Interviewer: The target is adenylyl-sulfate kinase from Cellulomonas: MHDVHSTSGSRPALVVLGGLPGSGKTTLARGVARALRAVHVRVDTVEQAVLHSSLGVPAVAEAGYAAAMGVAADNLRLGLDVVADSVNPVAASQDGWRWVGAESGARVVEILVVCTDPVAHRGRVEGREADIPGHVQPTWEGVATTELDAWASAAVLDTAGATPEESVAAALALVARER

The starting binder is a nanobody, numbered sequentially along its chain: EVQLVESGGGLVQPGGSLRLSCAASGFTPDDYVEYWVRQAPGKGLEWVATIINDGYTTYYVDSVKGRFTISRDNAKKSLYLQMNSLRAEDTAVYYCARLDLPPDLEVFSISPNTYRGQGTLVTVSS

Computed backbone of the complex, before any changes:
């Protein structure tokens, strides 16, 4: 496979996705990463690895984000595009990804993924199967009552009624923007 | 009224080539992305290739890389898919599609801004 990001003078992209479970975020992250040949850094993967480790911790707090940000930075410094995939519920995590971009010389593209059709959103949450072994999936009630901090710098993509392919096309257009 | 009309499909032997065309009409000049999806018999839609709003940057599904080339001609308002080294698994109805990127920065609603043509059948068979 060729690394299409090898052009001289081009900064790697750090594509930061956020959104509630069931918004279509991880499906979108995978599609965008494939299209860009980017490193997919999924915070859930890191958190589940720590929770299932011999450390015996009951929770990971910010450690999953911190580790994911470190991995992202390493890859960006190699000139590889990164798709960072997490809920990003608080300003601190949103700011943290911007710091990663700044420290790594990356172009930061922030996308908040939403699903404005509540029936479809609920169906996605309740119909999800764990793709990380042992990962306990959230309930619809938990998702529906979660509030996210404002994320003014993110473009908002609404996946209601869209296929994964349509959502990837939209995200790629946002990544290509220079504004 | 906006329209996307595909053409160029047909029957071809494995290893052969076809060039699909998609004529767009009724759209206003604005920010948009064009892409191809296909649907094999009894299967769901599969994304094939995208050309983004700069008109030059392209992306492909792994199964077609090196064999298919997406391009567009802005003057003719036409999108193309050059398909080389065709395989039986490329048999499908091919649809061109367009996503308009509205200038509104609040929320991009994907579904209402997406358009797809009627499709053209490609059959790869000995």
């Amino acid at each position: 496979m060729h690394d299409v990001h090898s052009t001289s003078g081009s900064r790697p992209a750090l594509v930061v996705l956020g959104g509630l479970p069931g918004s279509g975020k991880t499906t979108l992250a995978r599609g965008v990463a494939r299209a860009l040949r980017a490193v997919h850094v999924r915070v859930d993967t890191v958190e589940q690895a720590v929770l299932h480790s011999s450390l015996g911790v009951p929770a990971v707090a910010e450690a999953g984000y911190a580790a994911a940000m470190g991995v992202a930075a390493d890859n960006l410094r190699l000139g590889l595009d990164v798709v960072a995939d997490s809920v990003n519920p608080v300003a601190a995590s949103q700011d943290g990804w911007r710091w990663v971009g700044a420290e790594s010389g990356a172009r930061v593209v922030e996308i908040l993924v939403v699903c404005t059709d509540p029936v479809a959103h609920r169906g996605r949450v309740e119909g999800r199967e764990a793709d990380i072994p042992g990962h306990v999936q959230p309930t619809w009630e938990g998702v529906a009552t979660t509030e996210l901090d404002a994320w003014a710098s993110a473009a908002v993509l609404d996946t209601a009624g869209a296929t994964p392919e349509e959502s990837v096309a939209a995200a790629l257009a946002l990544v290509a923007r220079e504004r | 009224e906006v329209q996307l009309v595909e053409s160029g499909g047909g029957l071809v032997q494995p290893g052969g080539s076809l060039r699909l065309s998609c004529a767009a009409s009724g759209f206003t000049p604005d920010d948009y992305v064009e892409y191809w999806v296909r649907q094999a018999p009894g299967k769901g839609l599969e994304w094939v290739a995208t050309i983004i709003n700069d008109g030059y940057t392209t992306y492909y599904v792994d199964s077609v890389k090196g064999r298919f080339t997406i391009s567009r001609d802005n003057a003719k308002k036409s999108l193309y898919l050059q398909m080389n080294s065709l395989r039986a698994e490329d048999t499908a109805v091919y649809y061109c599609a367009r996503l308009d990127l509205p200038p509104d920065l609040e929320v991009f609603s994907i579904s209402p801004n997406t358009y797809r043509g009627q499709g053209t059948l490609v059959t790869v068979s000995s």

Designer: Every binding outcome here is a prediction drawn from a modelled structure, and neither is measured.

Interviewer: The first step is S to G at binder position 109, in CDR3, where the serine only grazes target D158. What happens?

Designer: Computed binding goes down, and the variant has no reliable pose. Glycine may make this stretch of the loop too flexible. The starting design remains the parent sequence, on which the next substitution is made.

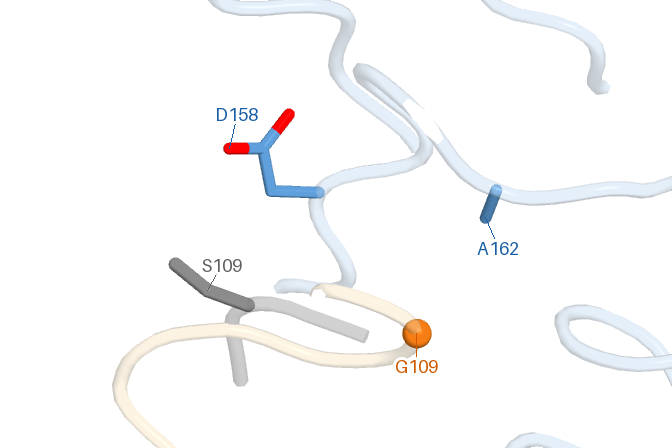
S to G at position 109, overlaid on the parent pose, with the old side chain gray, the new residue orange and target D158 and A162 blue. Each close-up shows one of several predicted models, with close polar atoms joined by dashes; the text follows the consensus of the predictions, so the two can differ.

Interviewer: Binder S111, also in CDR3, rests against target G161 and hydrogen-bonds to its backbone. What about S to A at position 111?

Designer: Predicted affinity rises. Alanine keeps the G161 contact without the hydrogen bond, which suggests the hydroxyl does not repay the cost of leaving water. A111 joins the parent sequence.

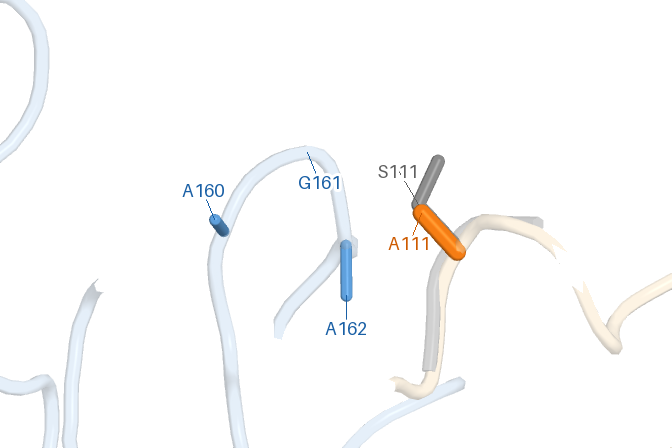
S to A at position 111, beside target A160, G161 and A162.

Interviewer: Next is I to K at position 52, in CDR2, where the isoleucine lies against target A176.

Designer: Computed binding goes down sharply, with no dependable pose. A charged amine is probably costly to bury against this nonpolar part of the target's helix. Isoleucine stays.

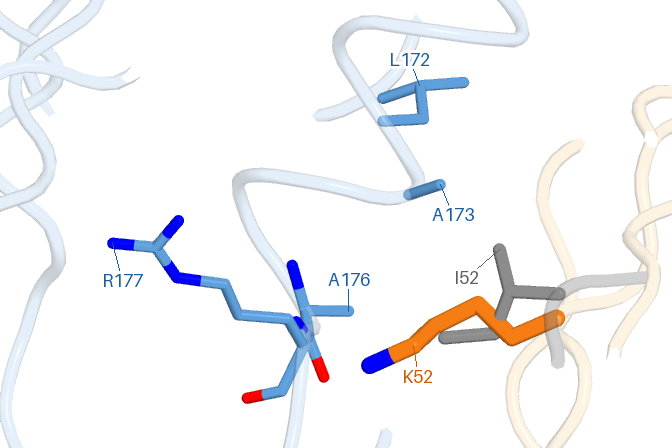
I to K at position 52, overlaid on the parent pose near target L172, A173, A176 and R177.

Interviewer: And L to G at position 99? That CDR3 leucine meets target A170.

Designer: Predicted affinity falls steeply, and the binder's placement becomes uncertain. Removing the side chain likely leaves a gap over A170 and loosens the base of the loop. The parent sequence keeps leucine.

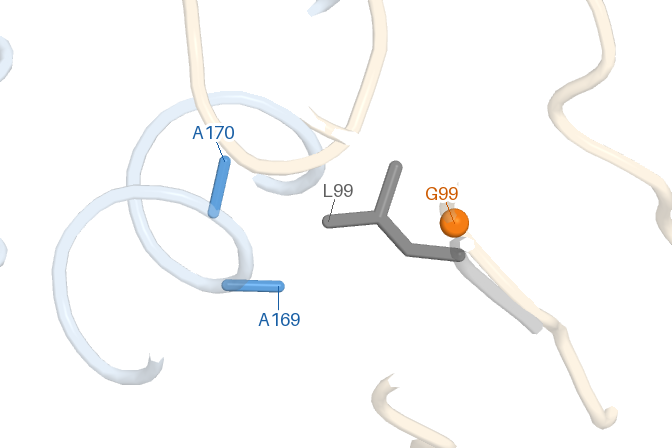
L to G at position 99, overlaid on the parent pose near target A169 and A170.

Interviewer: Binder A111 sits against target G161. How does A to M at position 111 fare?

Designer: Computed binding goes down. Methionine reaches target A162 as well as G161, so lost contact is not the explanation. A long, flexible side chain may cost more to hold still than this target loop gives back. Alanine remains.

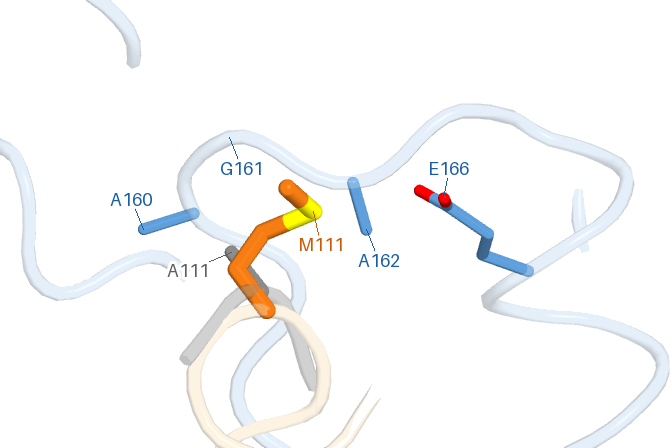
A to M at position 111, with target A160, G161, A162 and E166.

Interviewer: In CDR1, binder V33 touches target A173. What comes of V to M at position 33?

Designer: Predicted affinity falls. Methionine meets target A169 instead, while binder Y35 loses that residue, and binder W47 and Y59 lose target A35 and L36, respectively. Hydrogen bonds appear from binder Y35 to target E166 and from the binder's P102 backbone to target R177, but apparently do not offset the disturbed packing. Valine stays.

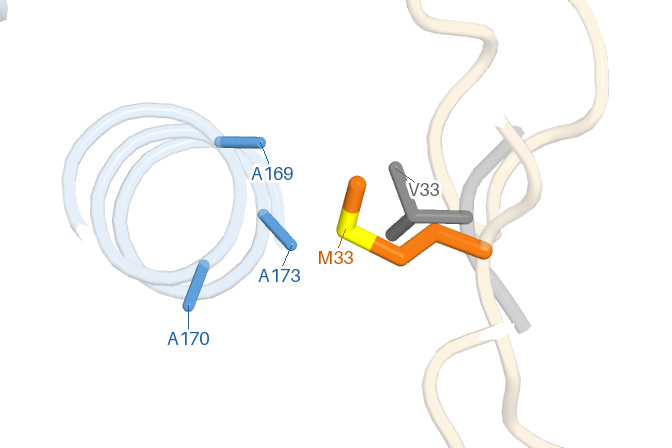
V to M at position 33, facing target A169, A170 and A173.

Interviewer: The next step is I to V at position 52, the isoleucine that contacts target A176.

Designer: Computed binding goes up, and V52 is carried forward. Valine still touches A176, and binder framework residue K65 now rests against target R37. A smaller side chain that stays nonpolar, unlike lysine, may let the binder settle more comfortably on the helix.

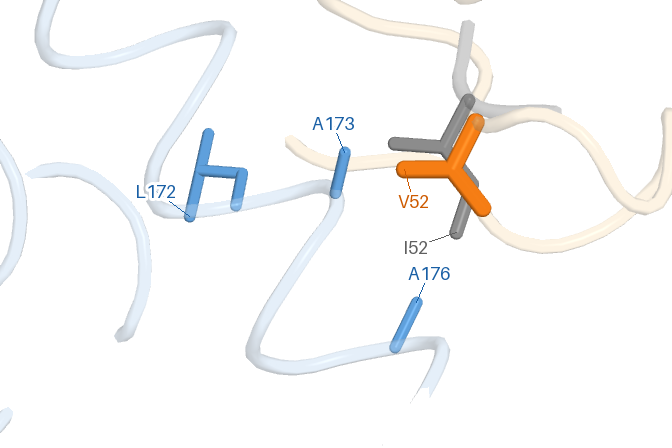
I to V at position 52, with target L172, A173 and A176.

Interviewer: What about T to Y at position 114, where the CDR3 threonine leans on target E166?

Designer: Predicted affinity falls. Tyrosine keeps that contact, and target R177 gains a hydrogen bond from the binder's P102 backbone and a salt bridge from binder D104. However, binder Y35 and V37 come away from target E166 and E165, so the ring may unseat that end of the interface. Threonine is retained.

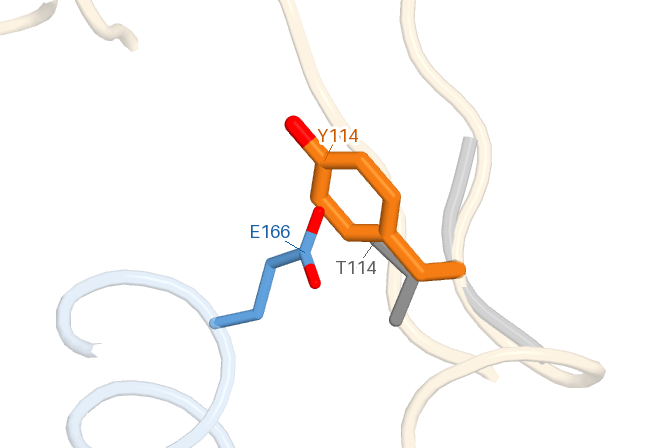
T to Y at position 114, next to target E166.

Interviewer: Binder V107, in CDR3, lies on V156 in a target strand. What does V to Y at position 107 do?

Designer: Predicted affinity rises. Tyrosine covers target V156 and D158 and hydrogen-bonds to D158. Binder E106 also gains a backbone-to-backbone hydrogen bond with V156, and binder L105 meets target L174. Fuller pairing with the strand is a plausible reason. Y107 enters the parent sequence.

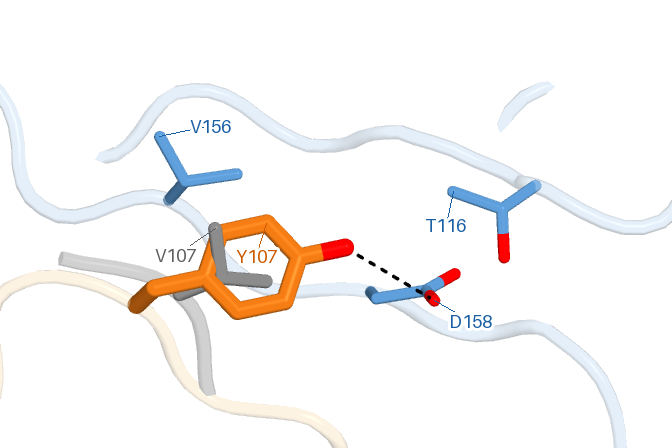
V to Y at position 107, with target T116, V156 and D158.

Interviewer: Now T to Y at position 57, in CDR2. The threonine hardly reaches target A176.

Designer: Computed binding goes down a long way. Tyrosine makes fuller contact with A176, but binder V52 loses target L172. The ring probably wedges CDR2 away from the helix, and it is not kept.

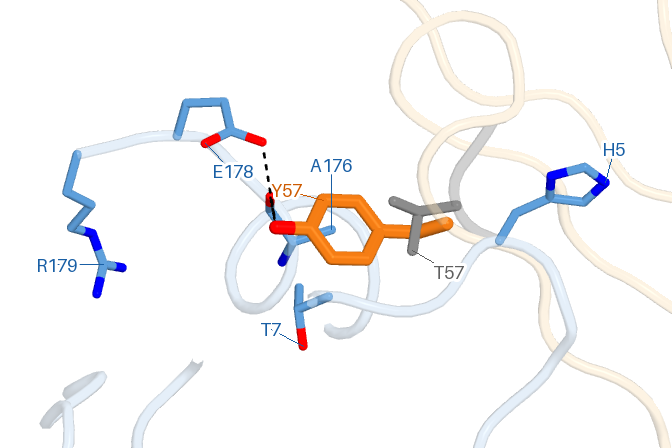
T to Y at position 57, among target H5, T7, A176, E178 and R179.

Interviewer: From the same light touch on target A176, what about T to Q at position 57?

Designer: Predicted affinity falls, though less than with tyrosine. Glutamine also lies against A176, while binder V52 again loses target L172 and binder Y59 loses target A35. Both larger residues seem to gain their contact at their neighbours' expense, so threonine stays.

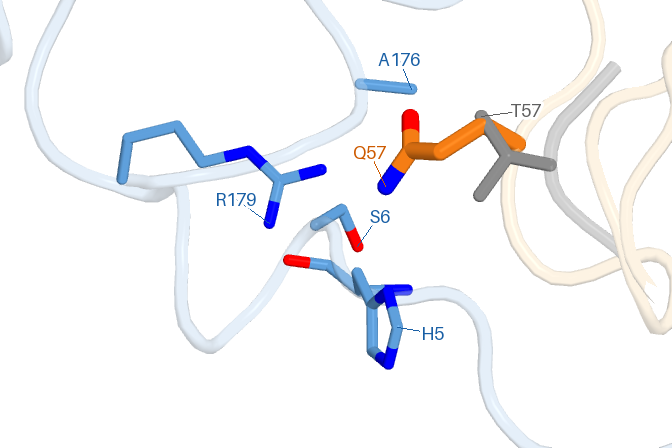
T to Q at position 57, among target H5, S6, A176 and R179.

Interviewer: Binder L105, in CDR3, contacts target L174 and R177. How does L to V at position 105 turn out?

Designer: Computed binding goes down. Valine makes no consistent contact with the target, presumably because it is too short to span the distance. Leucine remains.

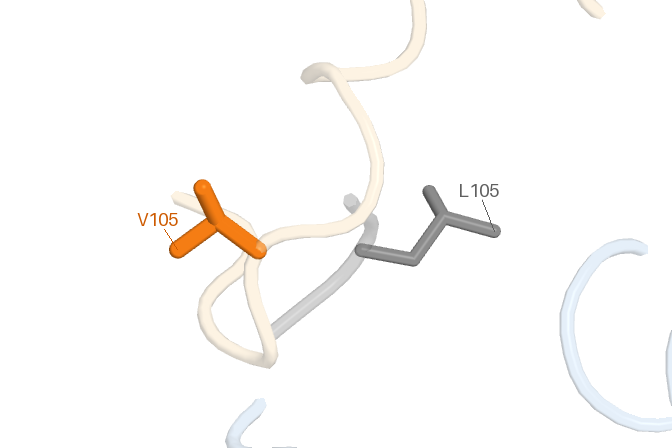
L to V at position 105, with the parent binder overlaid on the new pose and no target residue near enough to draw.

Interviewer: Next comes Y to K at position 35. This CDR1 tyrosine lies across target E166 and A169.

Designer: There is a large fall in predicted affinity, and no trustworthy pose emerges. Lysine might seem suited to the nearby target glutamates, but the ring's broad surface probably matters more than an opposite charge. The parent sequence keeps tyrosine.

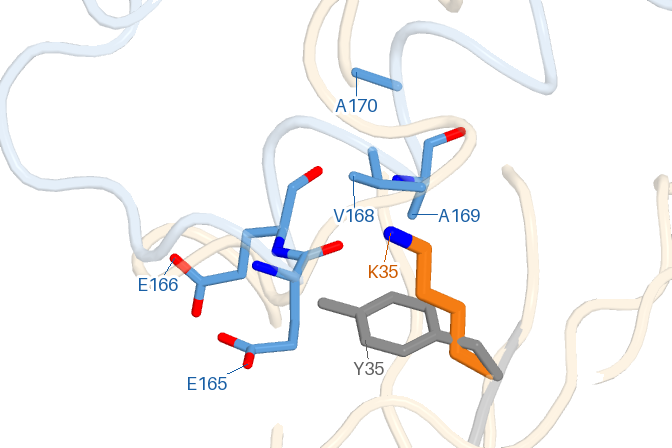
Y to K at position 35, overlaid on the parent pose near target E165, E166 and A169.

Interviewer: In CDR3, binder F108 pairs its backbone with target V156 and D158, and its ring touches target L157 and A170. What follows from F to I at position 108?

Designer: Computed binding goes up. Isoleucine keeps the backbone hydrogen bonds and L157, and meets target L174 in place of A170. Binder V33 loses target A173 and binder Y107 loses its hydrogen bond to D158, so the contacts alone do not explain the gain. A beta-branched residue may better suit a strand-like backbone. I108 is carried forward.

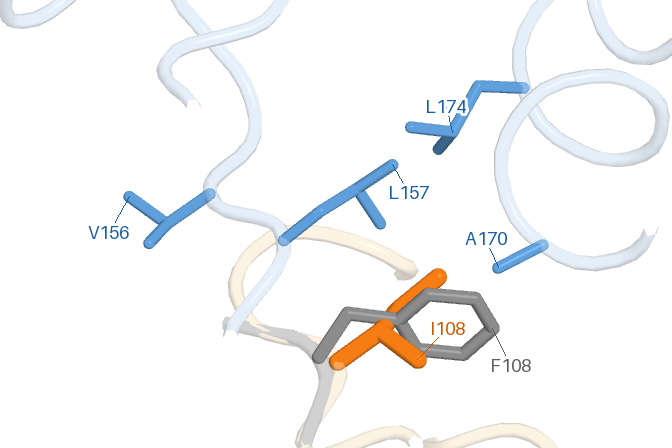
F to I at position 108, with target V156, L157, A170 and L174.

Interviewer: Nearby, binder I110 has a backbone hydrogen bond with target D158 and nestles among target T159, A162, E166, S167 and A170. What about I to Y at position 110?

Designer: Predicted affinity falls sharply. Tyrosine hydrogen-bonds to the backbone of E166 and S167, but gives up the D158 bond and the T159 contact, and binder A111 leaves target G161. The ring is likely too large for this pocket and pushes the loop outward. Isoleucine stays.

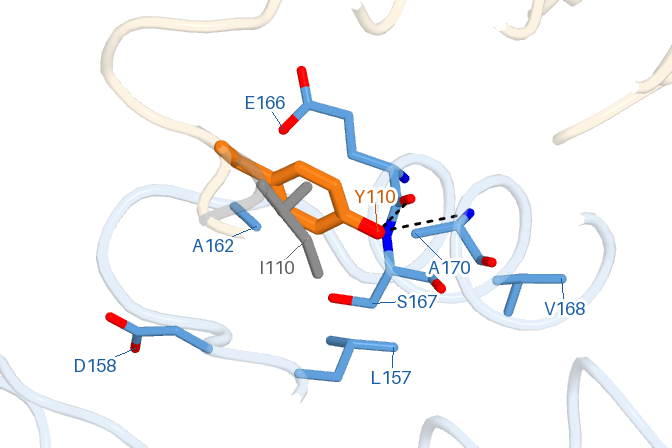
I to Y at position 110, with target D158, A162, E166, S167 and A170.

Interviewer: And L to K at position 101, where the CDR3 leucine covers target A173?

Designer: Computed binding goes down heavily, leaving no reliable pose to inspect. As at position 52, the likely trouble is a charge facing an alanine that cannot compensate it. Leucine is retained.

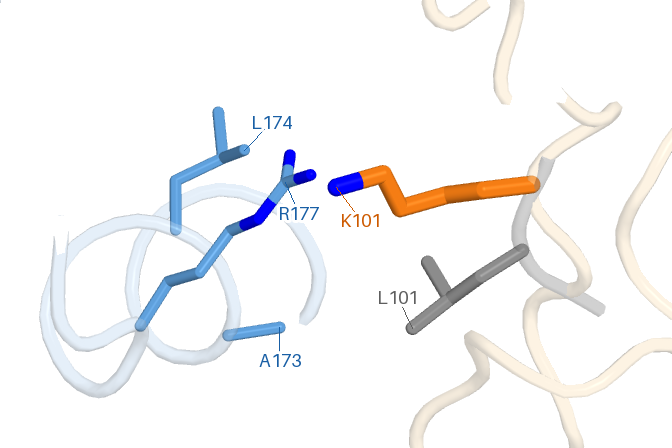
L to K at position 101, overlaid on the parent pose near target A173, L174 and R177.

Interviewer: Binder A111 still rests on target G161. What does A to I at position 111 give?

Designer: Predicted affinity falls. Isoleucine touches target G161 and A162, and binder I110 gains target L157. As with methionine, added contact brings no benefit, suggesting that a small residue fits this spot best. Alanine stays.

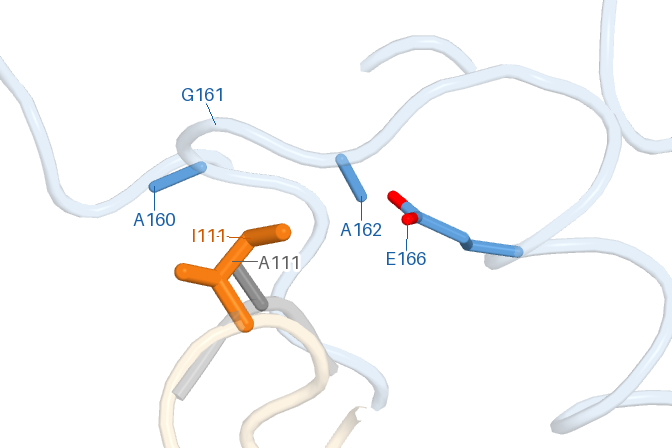
A to I at position 111, with target A160, G161, A162 and E166.

Interviewer: Which design ranks highest overall?

Designer: The one combining I to V at position 52, V to Y at position 107, F to I at position 108 and S to A at position 111: EVQLVESGGGLVQPGGSLRLSCAASGFTPDDYVEYWVRQAPGKGLEWVATIVNDGYTTYYVDSVKGRFTISRDNAKKSLYLQMNSLRAEDTAVYYCARLDLPPDLEYISIAPNTYRGQGTLVTVSS

Its predicted affinity is far above that of the start, and its interface is modelled with confidence.

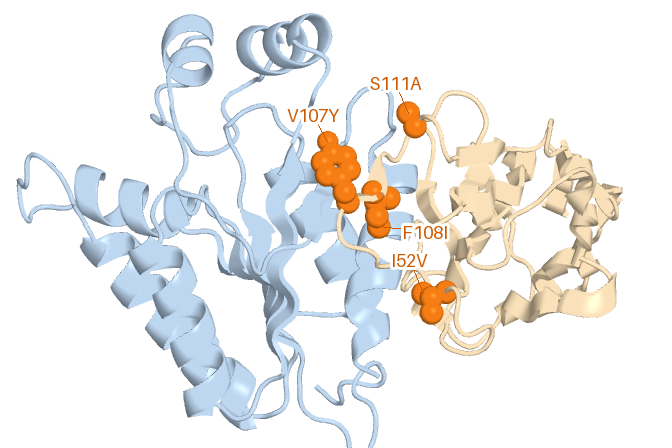
The whole final complex, with the target pale blue, the binder pale orange and the side chains that differ from the start as orange spheres.

Interviewer: What does this target want from a binder?

Designer: The predictions favor uncharged, largely nonpolar cover for the target helix running from E165 to R177. That means a ring at binder position 35, a compact valine at 52, and leucines at 99, 101 and 105. Binder W47 and Y59 extend the cover from target L172 to A35 and L36, and binder D62 forms a salt bridge with target R37.

They also favor a CDR3 that pairs with target V156 and D158 through the backbone of binder positions 106, 108 and 110. Tyrosine suits 107, isoleucine suits 108 and 110, and alanine suits 111, against the target's loop.

They disfavor lysine at binder positions 35, 52 and 101, glycine at 99 and 109, a shorter side chain at 105, and added bulk at 33, 57, 110, 111 and 114. In these models, a new contact or hydrogen bond often fails to help when it displaces packing nearby.